# Designing a minibinder against a sigma-70 family sigma factor

The site poses a problem of mixed chemistry. Nonpolar side chains lie among acidic and basic ones, spread over several helices and the loops between them, so a binder has to cover greasy surface while accommodating the polar groups beside it. The target is a sigma-70 family RNA polymerase sigma factor from Bacillota, and the sequence shown may be one domain of it.

Target sequence: MDIDLKIIEGVRNKNADAKKELISLTREYLVQTIYKRYIGLEEKEINDILQATYTYAFMNMDKLIDDANFKKWITVLLNKQLREYMRAKENSGVTTALRELPQYRQSDVDDCLNDMPENQKTVTIMHCLGKLKQKDIANRLKMSEEGVARLLKSGKQKVKDVLDKK

The binder has 67 residues and meets the target mainly through its second and third helices.

Starting design: SEIKRKIIEALEKVDRQAGFLSSFELFKKVNALVNQARRSDELTDEEKIEIAQQAQSIILKAEFLND

Computed backbone of the complex, before any changes:
Amino acid sequence: MDIDLKIIEGVRNKNADAKKELISLTREYLVQTIYKRYIGLEEKEINDILQATYTYAFMNMDKLIDDANFKKWITVLLNKQLREYMRAKENSGVTTALRELPQYRQSDVDDCLNDMPENQKTVTIMHCLGKLKQKDIANRLKMSEEGVARLLKSGKQKVKDVLDKK
Amino acid sequence: SEIKRKIIEALEKVDRQAGFLSSFELFKKVNALVNQARRSDELTDEEKIEIAQQAQSIILKAEFLND
């Protein structure tokens, strides 16, 4: 997601059209981030969390040091708003199995990663979570690209096997 | 129950489609099915947990295995 810095400057200058454009460019990404953390939320709940996130972001643009980091910065804000929303809902006495959804299989994945040999674990994390290209991983770890590819293929298969199990 | 089986079958269909969908479209379809389970008065908590686990597996596989 590339955001034109002119749009961010417009938001800093409180331009309403710039704010609308920024929301249009980022909403889908933020919704996808919500789905990764908490599945089963209703559309109204998602919209409320997004509104709170954008409101806070627009009121606190002075805390964004480098405009090029806007995507990462607003994602941090979204995660804080999402956590606060979920905690408030649990404090209302509502308990559902679906509130625990993001955590059930994540610990299985974490255990799988921790059981890997250290080099396989590192390559798998750098590529699958860090989104680094295999060439960059090979350069950083001083490994052949073929070695990185082999470790990654095996690491991905281990995670897939864990997630395919009931 | 019958409702659980229907939702699980729909999740399995979405899982088979994962390679042909964007992550956003995949997660949206999975979210809709989990929300259907959440709304049901006929599913037990154990059935909802089973649905939630399968939904999480689909999302995590897409996150880890898709480039």

Every complex described here is a computed model, and every binding outcome is a prediction drawn from those models. Each variant is made from the best design so far and compared with it, and substitutions always refer to the binder.

## 1. F27M

F27M, in helix 2, is predicted to be helpful. The phenylalanine lies against target Q32, Y35 and K36, and methionine keeps those partners, while binder Q53 gains a contact with target L101. A flexible chain may fit this surface more comfortably than a rigid ring, though the local contacts do not show why. F27M is carried forward.

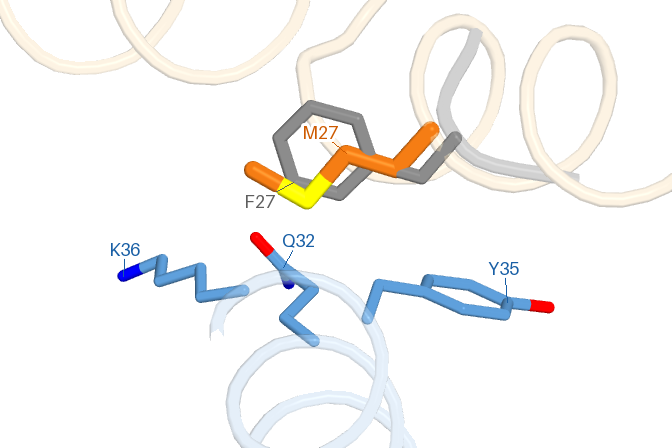
F27M beside target Q32, Y35 and K36, with the old side chain in gray, the new one in orange and target residues in blue. These views use one predicted model apiece and draw its polar contacts as dashes; the text follows the consensus of the predictions, so the two can differ.

## 2. F24L

Predicted affinity stays about level with F24L, also in helix 2. The ring touches target E28, V31 and Q32; leucine keeps E28 and Q32 and exchanges V31 for Y35. A sizeable aliphatic group appears able to stand in for the aromatic one. With no clear gain, the binder keeps F24.

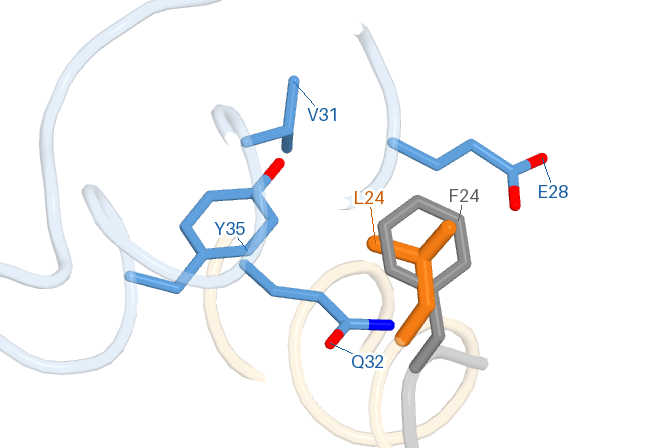
F24L shown with target E28, V31, Q32 and Y35.

## 3. N31G

The N31G variant underperforms by a wide margin in silico. From helix 2, the asparagine rests against target Y35, I39 and G40 and hydrogen bonds to the backbone of G40 and L41. Glycine holds no lasting contact, and neighbouring binder V30 loses target I39. Removing the side chain probably leaves a gap, and the flexibility of glycine may also weaken the helix. N31 stays.

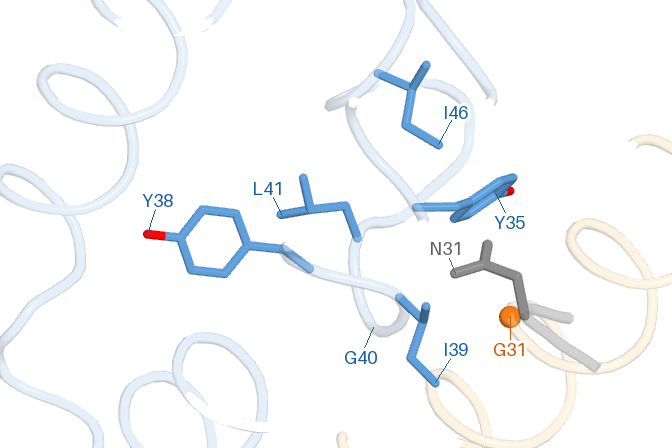
N31G near target Y35, I39, G40 and L41.

## 4. K61Q

K61Q, in helix 3, has a strongly negative predicted effect. Lysine lies along target L163 and forms a salt bridge with target D164. Glutamine still reaches both, but offers the aspartate only a neutral hydrogen bond, and binder S57 loses its hydrogen bond to target R105. The charge pair is likely part of what makes lysine suit this spot, and K61 is retained.

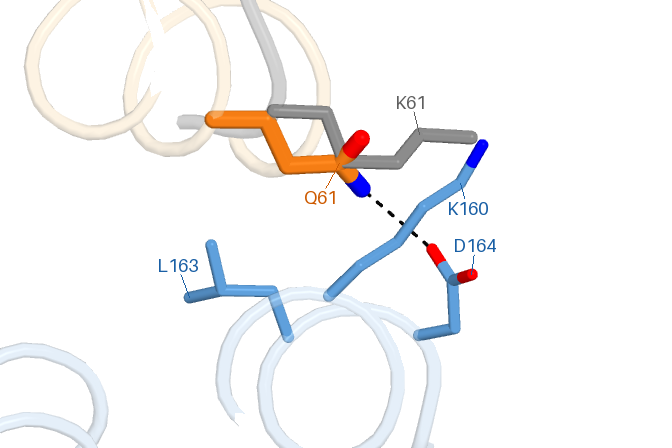
K61Q alongside target K160, L163 and D164.

## 5. S57T and L65A

Together, S57T and L65A raise predicted affinity. Both sit in helix 3. Threonine keeps the serine's contact with target L163 but drops its hydrogen bond to R105. Leucine 65 lies against target K156 and K160, whereas alanine only grazes K156. Elsewhere, binder F24 gains target Y35, binder Q56 gains target Y104, and binder N35 hydrogen bonds to the backbone of target L41.

Since both substituted positions lose contacts, the benefit may come from how the whole binder settles, and it cannot be assigned to either one. Both are carried forward with F27M.

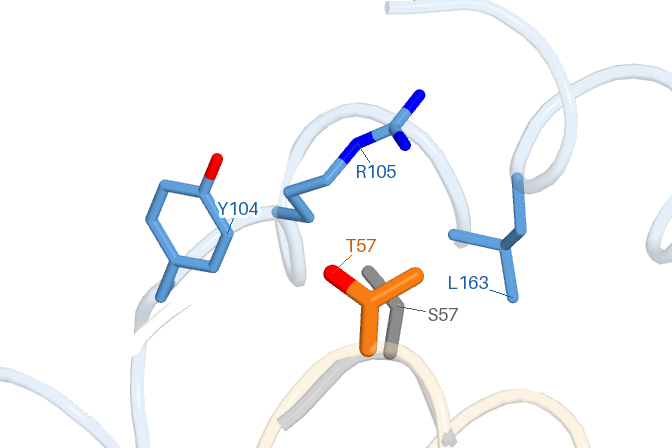
S57T shown with target Y104, R105 and L163.

## 6. N66Q

N66Q is predicted to be harmless, with no clear benefit. In the binder's terminal loop, asparagine only brushes target K156, while the glutamine variant makes backbone hydrogen bonds with target H127 and K156. Such bonds near a chain end may add little because water competes for the same groups. The design keeps N66.

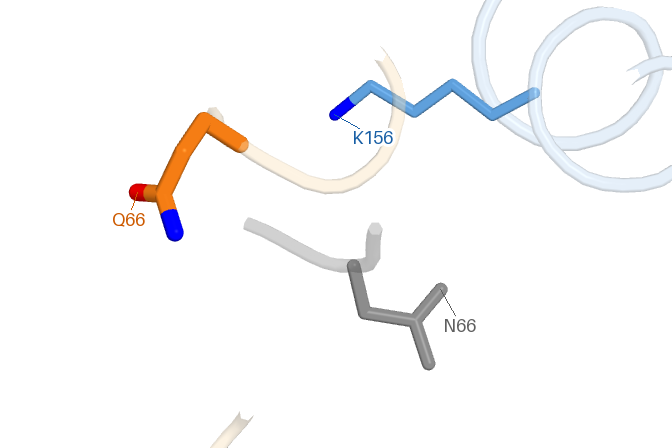
N66Q near target K156, with the old binder laid onto the new pose.

## 7. I49L

Predicted affinity falls with I49L in helix 3. Isoleucine sits against target V94 and A97, but leucine moves to L101, and binder D45 also loses target V94. The two side chains have the same size and similar greasiness, so the position of the branch probably decides how well this patch is covered. I49 remains.

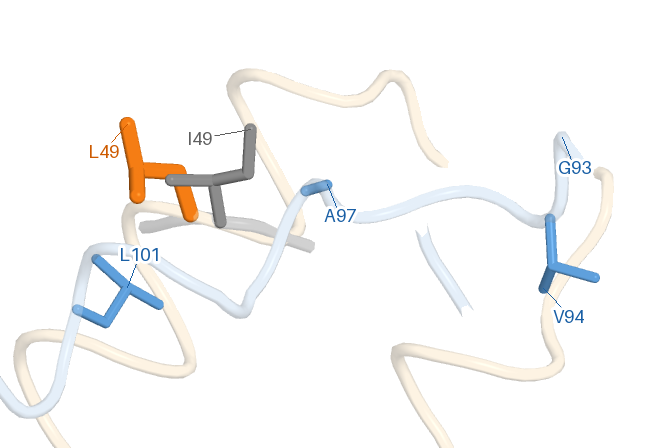
I49L against target G93, V94, A97 and L101.

## 8. R38V

R38V, in helix 2, is predicted to be very harmful. Arginine hydrogen bonds to the backbone of target G40, pairs with E45 and touches L98, although it also lies near the like charge of target K89. Valine offers only nonpolar contact with target I39 and A97. The long reach and polar tip of arginine seem worth much more than relief from that repulsion, and R38 is kept.

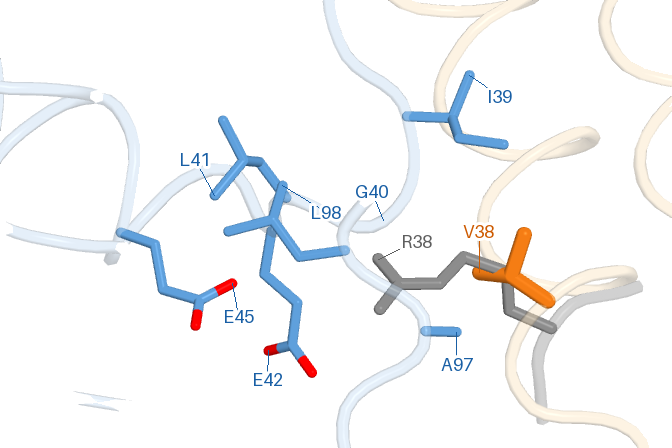
R38V among target I39, G40, E45, A97 and L98.

## 9. N31K and I49A

The variant combining N31K and I49A underperforms badly in silico. Beforehand, binder N31 meets target Y35 and I39 and bonds to the backbone of G40 and L41, while binder I49 covers target V94 and A97. The variant cannot be placed reliably on the target, so its contacts are unknown. Lysine may crowd the target loop and alanine may leave nonpolar surface uncovered, but their effects cannot be separated. Neither is adopted.

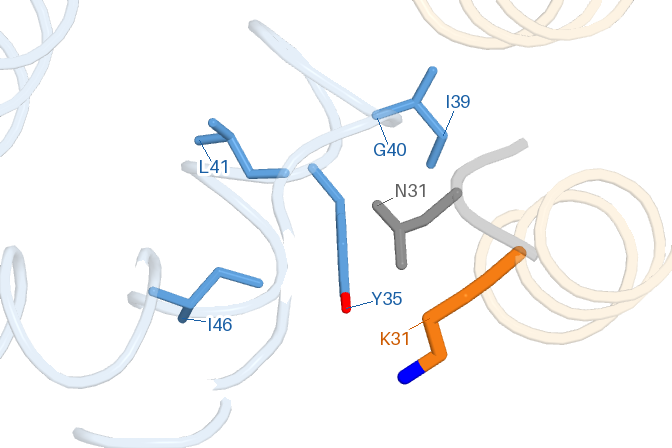
N31K shown with target Y35, I39, G40, L41 and I46.

## 10. N31V

With N31V, predicted affinity drops steeply. The model gives no dependable arrangement to compare with the asparagine's fit against target Y35 and the I39 to L41 loop. Valine branches right beside the backbone, which could crowd a close approach and is also less favorable in a helix. That explanation is tentative, and N31 stays.

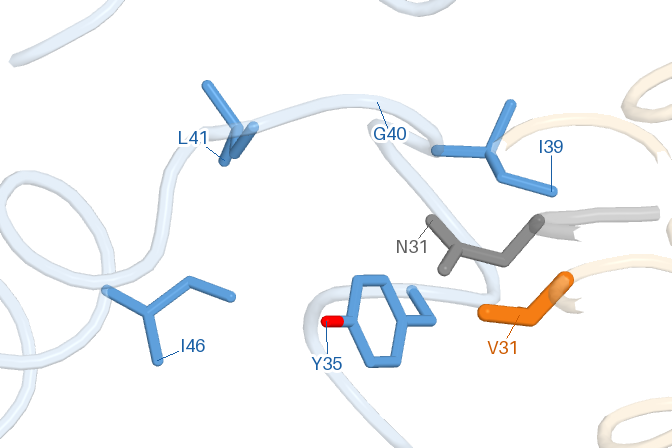
N31V beside target Y35, I39, G40, L41 and I46.

## 11. K61R

The predicted effect of K61R is negative. Arginine preserves the salt bridge with target D164 but loses the contact that lysine makes with target L163. Glutamine, earlier, keeps that contact without the charge and fares poorly too. The two variants suggest that this position benefits from a positive tip and a chain that lies along the leucine. K61 supplies both and is retained.

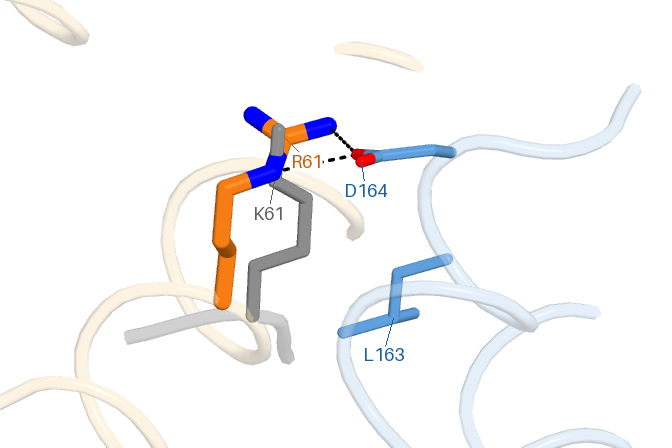
K61R next to target L163 and D164.

## 12. F64G

F64G, near the end of helix 3, is predicted to do severe harm. The phenylalanine nestles among target V109, T124, C128, L129 and V159, a largely nonpolar pocket. With glycine, no trustworthy binding geometry emerges. The ring probably acts as an anchor, although glycine could also fray the end of the helix. The binder keeps F64.

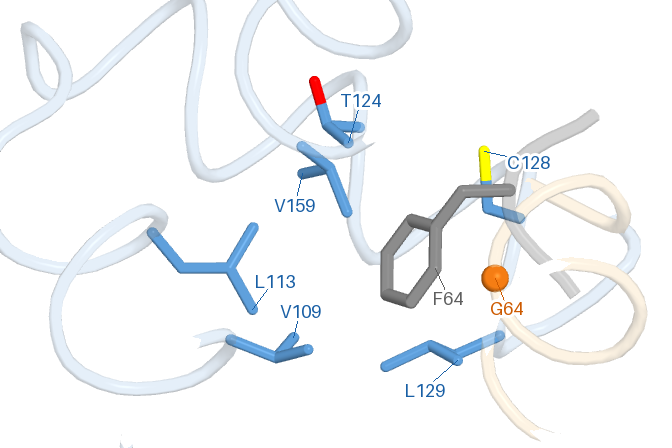
F64G with target V109, T124, C128, L129 and V159, the variant laid onto the earlier design's pose.

## 13. R38Y

In silico, R38Y greatly underperforms the best design so far. Tyrosine lies against target G40, L98 and R99 and hydrogen bonds to the backbone of L98. However, it gives up the arginine's bond to the target G40 backbone and the salt bridge with E45. Valine loses the same interactions, which suggests that neither a small nonpolar group nor a large ring replaces the arginine tip here. R38 stays.

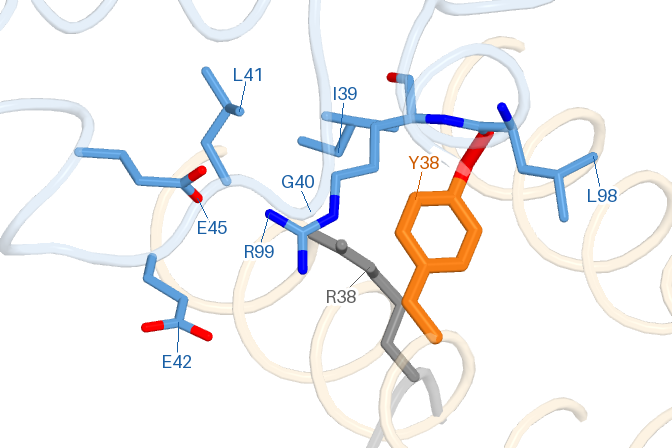
R38Y among target G40, E45, L98 and R99.

## 14. F24H

F24H brings a large fall in predicted affinity. Phenylalanine at this stage spans target E28, V31, Q32 and Y35, while histidine holds on to E28 alone. Because leucine is tolerated in an earlier design, nonpolar character seems to matter more at this position than having a ring. F24 is retained.

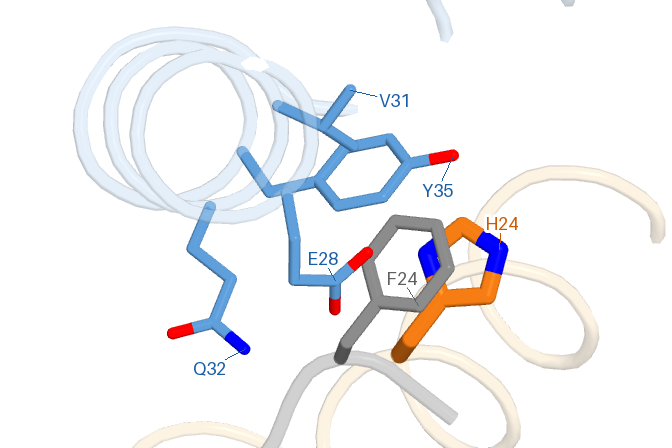
F24H facing target E28, V31, Q32 and Y35.

## 15. A52E

A52E, in helix 3, is predicted to be strongly harmful. The alanine methyl group rests on target L101, whereas glutamate only skims target L101, P102 and Y104. Binder R38 also shifts its hydrogen bond from the backbone of target G40 to that of I39. A longer, charged side chain is probably costly to fit against this nonpolar surface, where it finds no compensating partner. A52 remains.

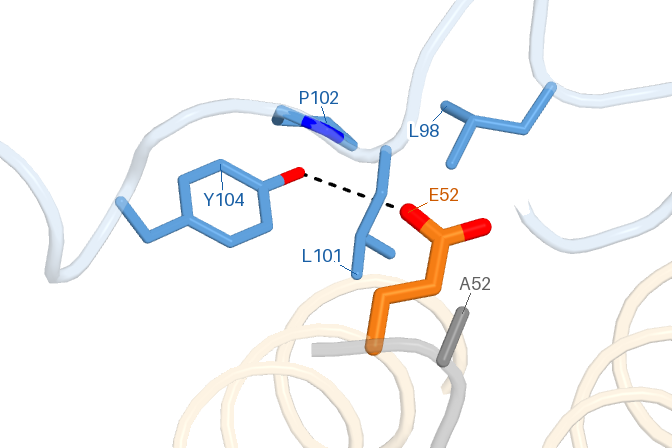
A52E near target L98, L101, P102 and Y104.

## 16. N31A

N31A leaves predicted affinity essentially unchanged. Alanine loses the hydrogen bonds to the backbone of target G40 and L41 but still touches Y35 and I39, and binder A55 gains a contact with target I39.

Those hydrogen bonds therefore look dispensable. Set beside the glycine and valine variants, this suggests that the position needs a compact side chain that fills the space without branching next to the backbone. Alanine brings no clear advantage, so N31 stays.

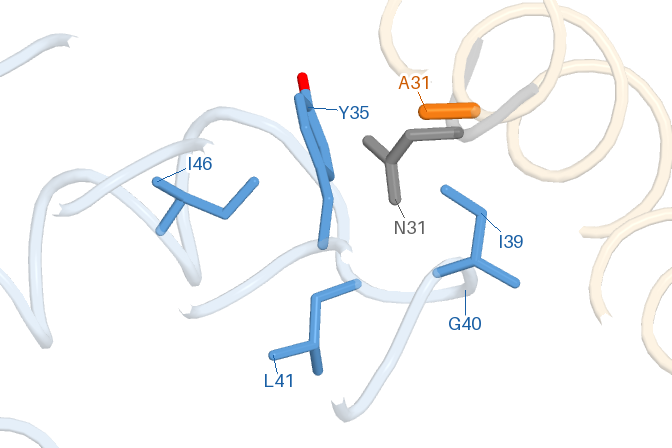
N31A shown with target Y35, I39, G40, L41 and I46.

## 17. M27R

The predicted effect of M27R is large and negative. Arginine touches target Y35 and K36 just as methionine does, so the local partners do not explain the result. A positive charge beside target K36 may be unfavorable. Farther away, binder I49 loses target V94 and A97, which hints at a shift in how the binder sits. M27 is kept.

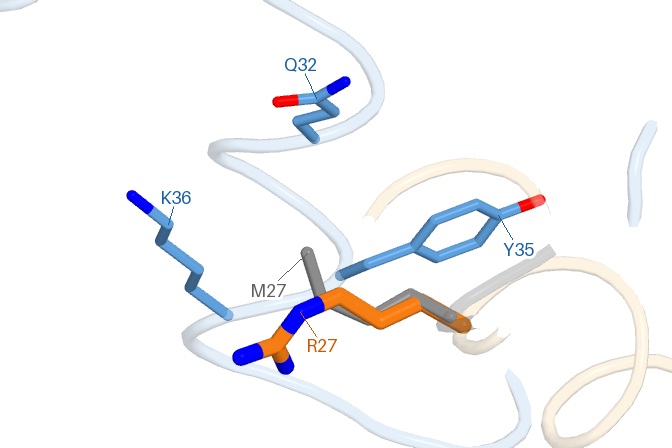
M27R beside target Q32, Y35 and K36.

## 18. T57Q and E63Y

Pairing T57Q with E63Y in helix 3 sends predicted affinity sharply down. In the best design so far, binder T57 contacts target L163, and binder E63 lies at the fringe of target C128, L129 and K131. The variant's placement is too uncertain to read new contacts from it. Added bulk at either position might keep the helix from seating, but neither substitution is tested alone. Both are dropped.

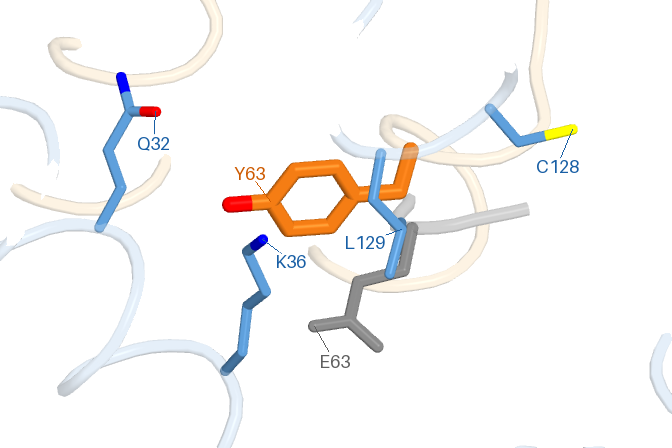
E63Y near target Q32, K36, C128 and L129.

## 19. V34A

V34A, in helix 2, outperforms the best design so far in silico. Valine touches target G40, whereas alanine rests on target I39. Binder A55 also reaches that isoleucine, binder Q56 gains a hydrogen bond to the backbone of target K36, and binder N35 moves its hydrogen bond from the backbone of target L41 to G40. The smaller, helix-friendly residue may let both helices settle more closely around the target loop. V34A is carried forward.

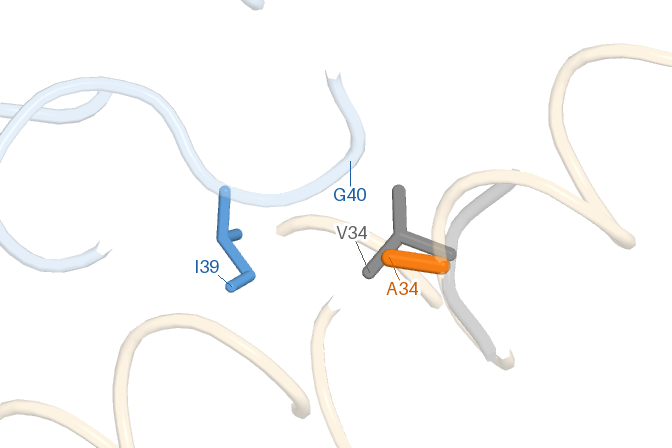
V34A against target I39 and G40.

## The final design

The best design overall carries F27M, V34A, S57T and L65A. Its modelled interface is confident, and it far outperforms the starting design in silico.

Final sequence: SEIKRKIIEALEKVDRQAGFLSSFELMKKVNALANQARRSDELTDEEKIEIAQQAQTIILKAEFAND

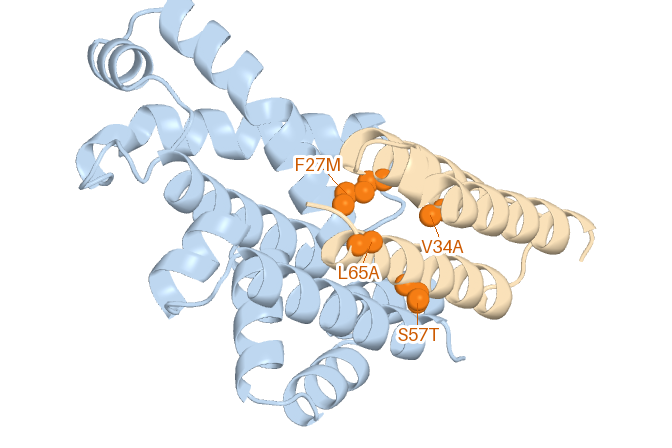
The whole final complex, with the target in pale blue, the binder in pale orange and the side chains that differ from the start as orange spheres.

## What this target wants from a binder

Along binder helix 2, the predictions favor nonpolar side chains facing the target helix from E28 to K36: phenylalanine or leucine at position 24, and methionine at 27. Beside target I39 and G40 they favor compact residues, with asparagine or alanine at binder position 31 and alanine at 34. Arginine is preferred at 38, where it reaches the target G40 backbone and L98. Its salt bridge with target E45 is absent from the final model, so that pairing may be secondary.

Along helix 3, the favored pattern is isoleucine at 49 against target V94 and A97, alanine at 52 against target L101, lysine at 61 across target L163 and D164, and phenylalanine at 64 in the nonpolar pocket. Binder T57 and A65 are supported only as a pair.

The predictions disfavor the polar or charged replacements tried at binder positions 24, 27 and 52, glycine at 31 or 64, valine at 31, and valine or tyrosine at 38. Removing the charge at 61 is predicted to be costly, and even the conservative I49L and K61R lower predicted affinity. Across this site, the models reward side chains that match the target in shape as well as in chemistry.